The target was an MGMT family protein.

Target sequence: MSDFAGRVYDLLLKVPEGKVTTYKVLAEMLGTKAYRAVGQVLKRNPDAPKVPCHRVVNSDGRLGGFMGERDGEAIEKKINLLRKEGVVVKDGQVMRFEKLLWKGEEKE

Starting binder sequence: NLLKRLRELDDRADEITEELFDIIEQLPPDDPARQRLDQIWQQVLNVFEALIEERAEAKRAEQ

In silico complex, binder last:
């Protein structure tokens, strides 16, 4: 596992339950605009959901894939994980996205 | 300038990771090339880490 991947996972561990973040926020907090590489690293997450890649969505609040899949089964798993944390998803969109967006200001 | 050129390298490396990752994901799980290409993908990821450090250095030099 590269140092880059490790930094992505360490950052994810700081995203609180009940919040979401984005590929863009993660990359920019690391000092890069390598959004595709961040997405690839999330697909290779060795310890989901303990390392909470399900909390990562697109910058407009829409769900991306989950664990390398974009089919209905994978997306349902992501929705279920988020729902258990109090995050509502409707029609592929995180509800109250602006309120729930974590930008590195809060822990827990 | 240096920061701009380093940013442009970031973009090129990200394009390489996208193509490389796509190649890897299309191979059968037991293809021996999969493991070898994955090691290359990991090395390209290390390029991002190195460029992050170089951009941080360049910013410090400007101050």
């Amino acid at each position: 596992m590269s140092d880059f991947a490790g930094r992505v996972y360490d950052l994810l561990l700081k995203v609180p339950e009940g919040k979401v973040t984005t590929y863009k926020v993660l990359a920019e907090m690391l000092g890069t605009k390598a959004y595709r590489a961040v997405g690839q690293v999330l697909k290779r997450n060795p310890d989901a959901p303990k390392v909470p890649c399900h909390r990562v969505v697109n910058s407009d609040g829409r769900l991306g894939g989950f664990m390398g899949e974009r089919d209905g089964e994978a997306i349902e798993k992501k929705i279920n994980l988020l729902r258990k944390e109090g995050v509502v998803v409707k029609d592929g969109q995180v509800m109250r996205f602006e309120k729930l967006l974590w930008k590195g200001e809060e822990k827990e | 300038n240096l920061l701009k050129r380093l940013r442009e390298l970031d973009d090129r490396a990200d394009e390489i990771t996208e193509e490389l990752f796509d190649i890897i994901e299309q191979l059968p799980p037991d293809d021996p090339a999969r493991q070898r290409l994955d090691q290359i993908w990991q090395q390209v990821l290390n390029v991002f880490e190195a460029l992050i450090e170089e951009r941080a250095e360049a910013k410090r030099a400007e101050q």

All structures, and the effect of every change on binding, were inferred by computation rather than measured.

Trial 1 made I24E+D38Q in the starting binder, the initial reference. I24 had grazed the target's R44, and D38 had formed a salt bridge with it. The variant was predicted to underperform the reference and was set aside. No reliable pose emerged. Neutralizing D38 may have cost the bridge, though I24E could also have contributed.

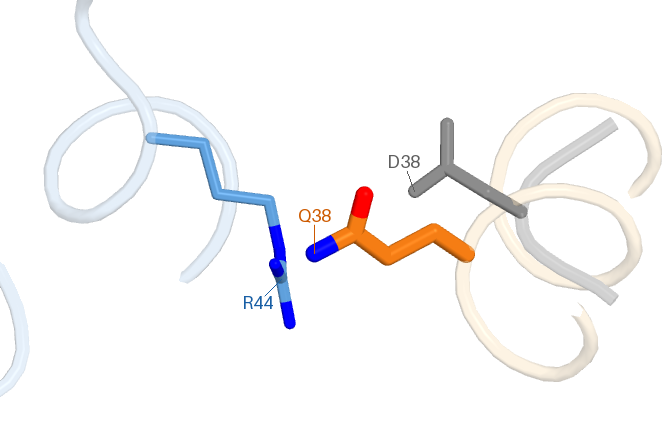
D38Q beside the target's R44, with the old side chain gray, the new one orange and target residues blue. The close-ups each come from a single predicted structure, whose polar contacts are dashed; the text counts only contacts that most of the models share.

Trial 2 made F48L in the binder's second helix, where F48 had rested against the target's F4, A34 and A37. Taken on its own, the change appeared to favor predicted binding, and the variant became the reference. Leucine retained F4 and A34 but gave up A37, suggesting that a smaller hydrophobic group fitted this patch more comfortably.

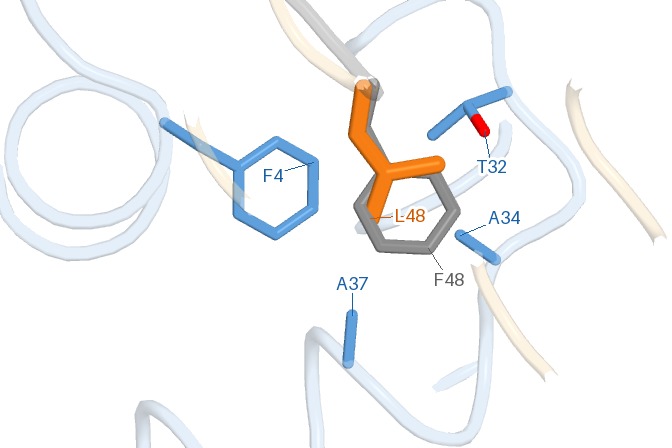
F48L with the target's F4, T32, A34 and A37.

Trial 3 combined E15N+E49D. E15 had brushed the target's R36, while E49 lay against its F4 and R7 and paired with the arginine's charge. The variant was expected to bind far worse, and its placement was uncertain. Aspartate preserved the charge but perhaps lacked the reach for packing, although neither change was isolated.

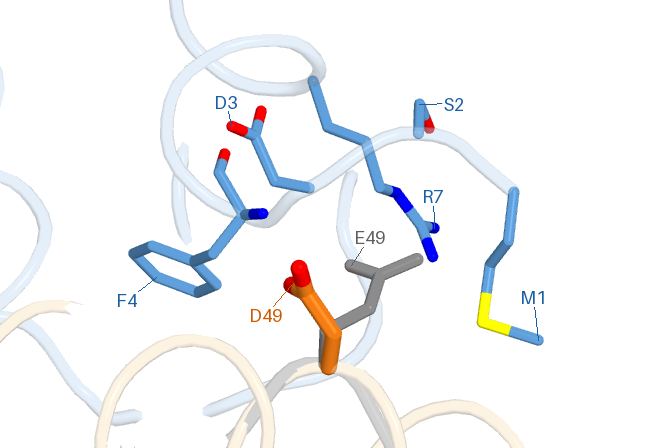
E49D, overlaid on the earlier pose, with the target's D3, F4 and R7.

Trial 4 made L48M, replacing the leucine that touched the target's F4 and A34. The prediction marked this as a downgrade to binding, so leucine stayed. Methionine met A34 and A37 but left F4, and the binder's D14 lost a hydrogen bond to the backbone of the target's Y35. Hydrophobicity alone seemed insufficient, and shape probably mattered too.

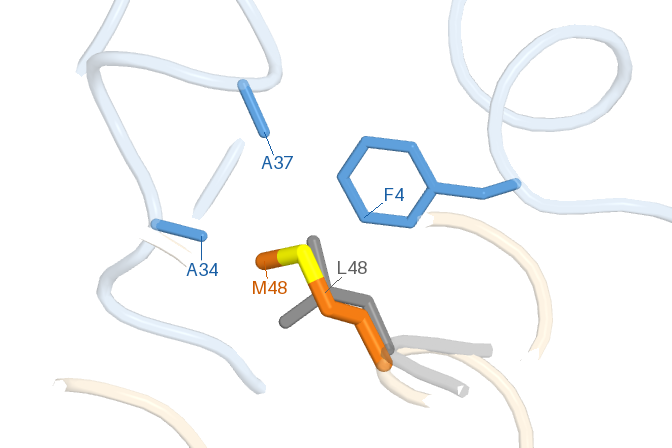
L48M with the target's F4, A34 and A37.

Trial 5 made T17Q in the first helix, where T17 had hydrogen-bonded to the target's Q40 through both backbone and side chain. With this change, the binder was predicted to grip far more loosely than the reference. Glutamine lay against the target's A37 instead, and the hydrogen bonds from the binder's W41 to Q40 and D14 to Y35 also disappeared. The longer side chain had probably disturbed a closely fitted polar network.

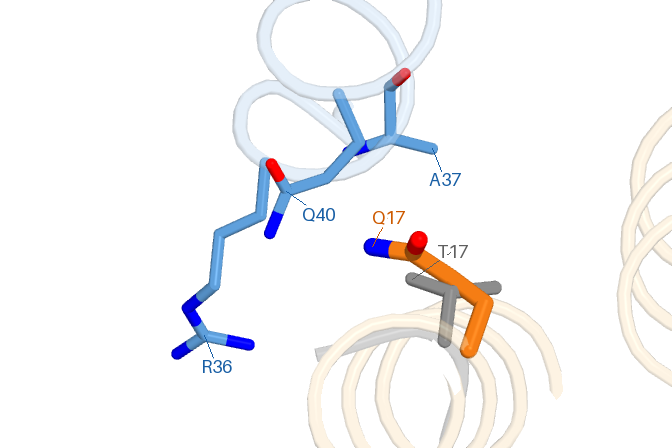
T17Q with the target's R36, A37 and Q40.

Trial 6 combined L45F+E49M. L45 had nestled against the target's F4 and V41, and E49 against F4 and R7. Predicted binding fell far below that of the reference, with no dependable pose. The new ring may have crowded the hydrophobic patch, while methionine could not keep the salt bridge to R7; their effects were not separated.

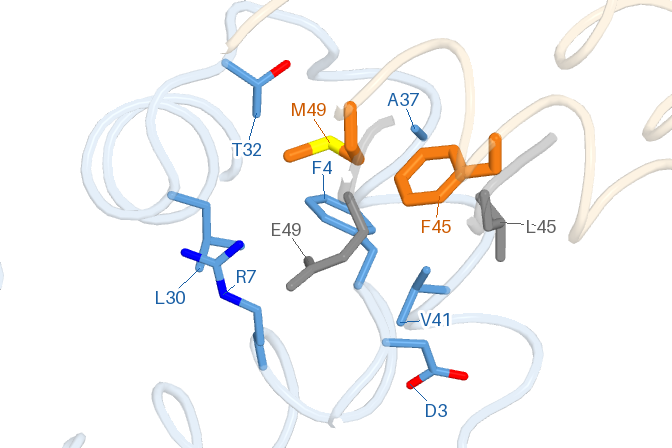
L45F+E49M with target residues including F4, R7 and V41.

Trial 7 made T17Y, again replacing the threonine bonded to the target's Q40. By itself, the change appeared to disfavor computed binding strongly, and the binder could not be placed with confidence. Tyrosine offered a hydroxyl, but at the end of a bulky ring. Together with T17Q, this suggested that the site had little room beyond threonine.

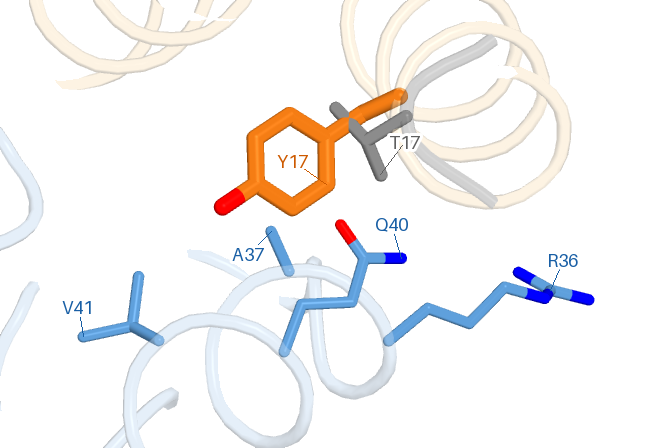
T17Y, overlaid on the earlier pose, with the target's R36, A37, Q40 and V41.

Trial 8 made E25I+D38E+L48R+R55Q. E25 and D38 had both formed salt bridges with the target's R44, L48 had touched its F4 and A34, and R55 had hydrogen-bonded to its G31 backbone. The variant probably bound far worse, according to the prediction, and its pose was unresolved. Placing a charge in the hydrophobic patch was one plausible cause among several.

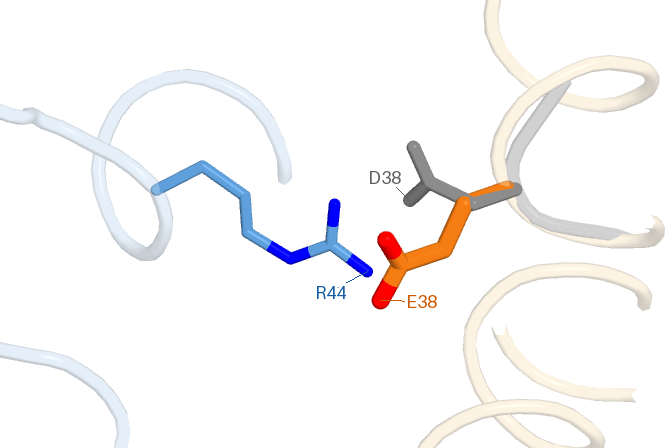
D38E, overlaid on the earlier pose, with the target's R44.

Trial 9 made E25W, replacing a glutamate paired with the target's R44. This was a large downgrade to predicted binding and left no trustworthy pose. Tryptophan can stack against arginine, but here it apparently could not stand in for the negative charge, or was too bulky.

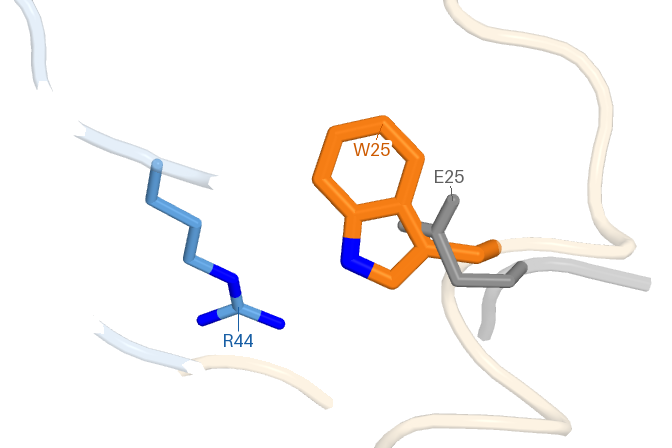
E25W beside the target's R44.

Trial 10 made E18D+D38R+L45V+E49M. E18, D38 and E49 had formed salt bridges with the target's R36, R44 and R7, respectively, and L45 had touched its F4 and V41. The binder was expected to hold on far more loosely than the reference, and no convincing pose was found. D38R may have turned attraction to R44 into repulsion, but the shortened side chains at 18 and 45 and the neutral one at 49 were also suspects.

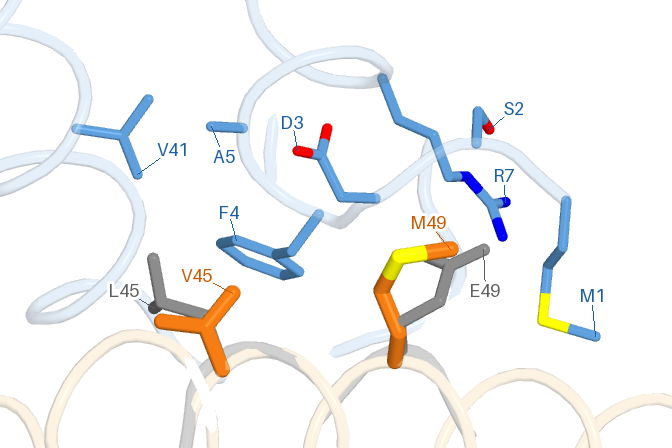
L45V+E49M, overlaid on the earlier pose, with target residues including F4, R7 and V41.

Trial 11 made E25L+L45M+E49D+E53M. E25 had paired with the target's R44, L45 had touched its F4 and V41, E49 had engaged F4 and R7, and E53 had skimmed R7. The variant greatly underperformed the reference in predicted binding and adopted a different pose. L25 leaned on R44, M45 moved to the target's R36, A37 and Q40, D49 barely reached its K33, A34 and Y35, and M53 found no stable partner. Together the changes seemed to have loosened the second helix from its place around F4.

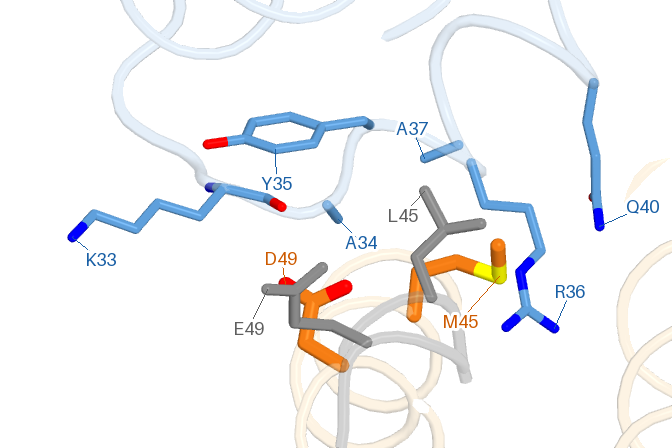
L45M+E49D, with the old binder overlaid on the new pose, near the target's K33 through A37 and Q40.

Trial 12 combined W41Y+E53V. W41 had lain against the target's Q40 and R44 and hydrogen-bonded to Q40, whereas E53 only skirted R7. The pair appeared to disfavor modelled binding heavily and gave no settled pose. Tyrosine may have failed to reproduce the indole's broad face and hydrogen-bond geometry, though E53V could have shared the cost.

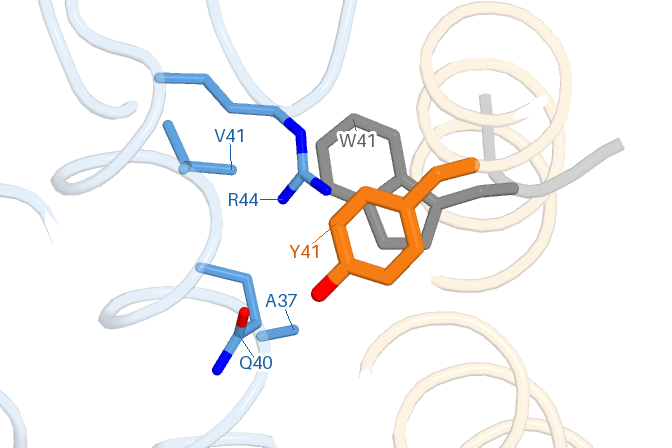
W41Y with the target's A37, Q40, V41 and R44.

Trial 13 combined F21L+E49K. F21 had covered the target's Q40, K43 and R44, and E49 had paired with its R7. The variant was predicted to bind far worse, without a reliable pose. Leucine offered less packing surface and lysine brought a positive charge toward R7, either of which could have been responsible.

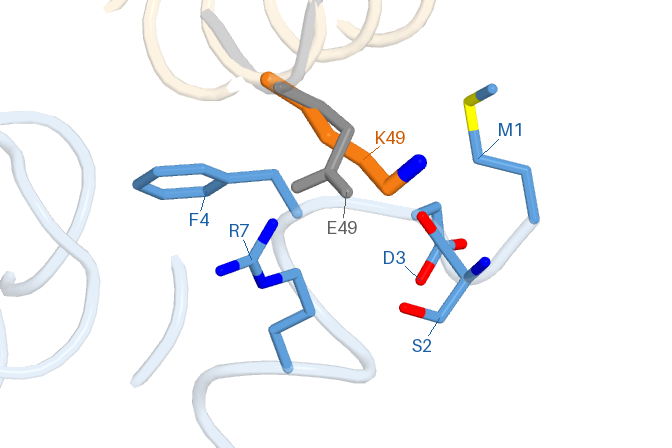
E49K, overlaid on the earlier pose, with the target's D3, F4 and R7.

Trial 14 combined L48I+E49L. L48 had touched the target's F4 and A34, and E49 had packed against F4 and R7 while bridging to the latter. The pair was an upgrade to predicted binding and became the reference. I48 kept the same partners, L49 lay against the target's D3, F4 and R7, and the binder's L45 gained contact with the target's A37. The salt bridge was thus dispensable in this setting. Branched hydrophobic side chains may have fitted better around F4, but neither change could be credited alone.

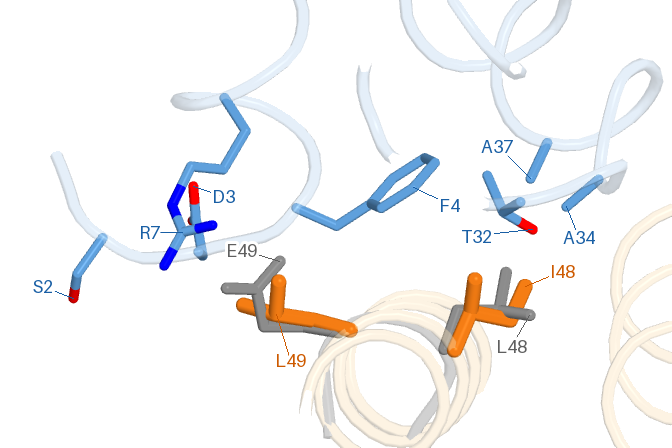
L48I+E49L with target residues including D3, F4, R7 and A34.

Trial 15 made E8R+D14N+L49E+R55M. E8 had no lasting target contact. D14 had packed against the target's A34 and R36, bridged to R36 and hydrogen-bonded to the backbone of Y35, R36 and A37. L49 had touched the target's D3, F4 and R7, and R55 had bonded to its G31 backbone. The computed grip was far looser than the reference's, and the pose was indeterminate. Neutralizing D14 was a likely contributor, since a carboxylate suits both arginine and the exposed backbone amides at the start of a helix, but the other changes confounded that reading.

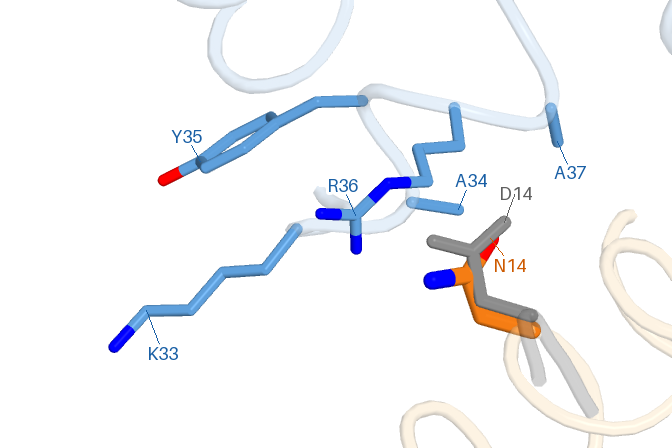
D14N with the target's K33, A34, Y35, R36 and A37.

Trial 16 made N1S+Q26R+R34Y+N46A. N1, Q26 and R34 had no persistent target contacts, and N46 only brushed the target's D3 and F4. The variant outperformed the reference in predicted binding and replaced it. Y34 formed a hydrogen bond to the target's R44, while S1, R26 and A46 made no regular contact, and the binder's L45 lost its packing on the target's A37 and V41. The new bond, or alanine's preference for helices, may have helped, but the contacts did not single out a cause.

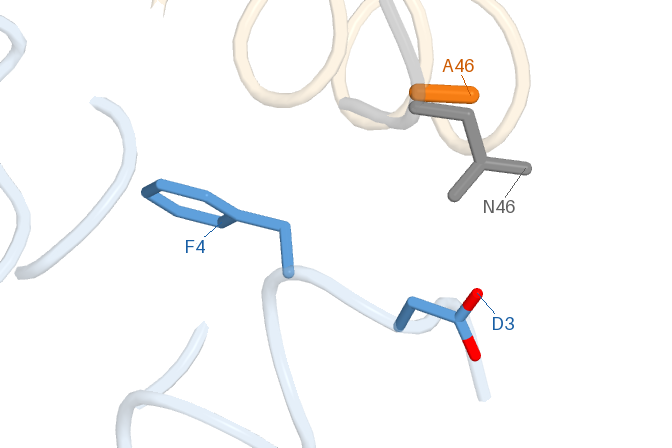
N46A with the target's D3 and F4.

That variant was the best overall, with a confidently modelled interface and predicted binding far better than at the start. It carried N1S+Q26R+R34Y+N46A+F48I+E49L.

Final binder sequence: SLLKRLRELDDRADEITEELFDIIERLPPDDPAYQRLDQIWQQVLAVILALIEERAEAKRAEQ

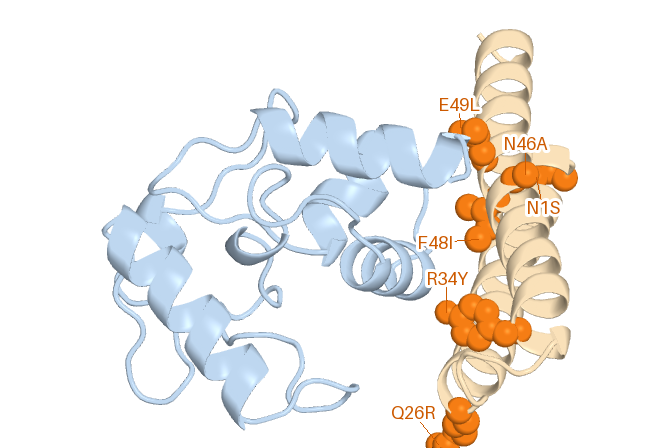
The final complex, with the target pale blue, the binder pale orange and side chains differing from the start as orange spheres.

The predictions favored a binder that met the target's F4 patch with branched aliphatic side chains: L45, I48, L49 and the untested I52. At binder position 48, leucine did better than phenylalanine or methionine. Around the target's Q40 and R44, they favored keeping the small, polar T17, flanked by the aromatic F21 and W41.

The target's arginines were met by acidic binder residues, with D14 and E18 at R36, E25 and D38 at R44, and E53 at R7 in the final model. E25 was retained despite lying near the like charge of the target's E69. Hydrogen bonds completed the interface, from the binder's Y34 to R44, D10 to the target's T32 and K33, and R55 to its G31.

The clearest things to avoid were a larger residue at binder position 17, tryptophan at 25 and methionine at 48. The predictions also argued against neutralizing D14 or D38, shrinking F21 or W41, and placing positive charge at 38, 48 or 49, although that evidence came only from combined changes.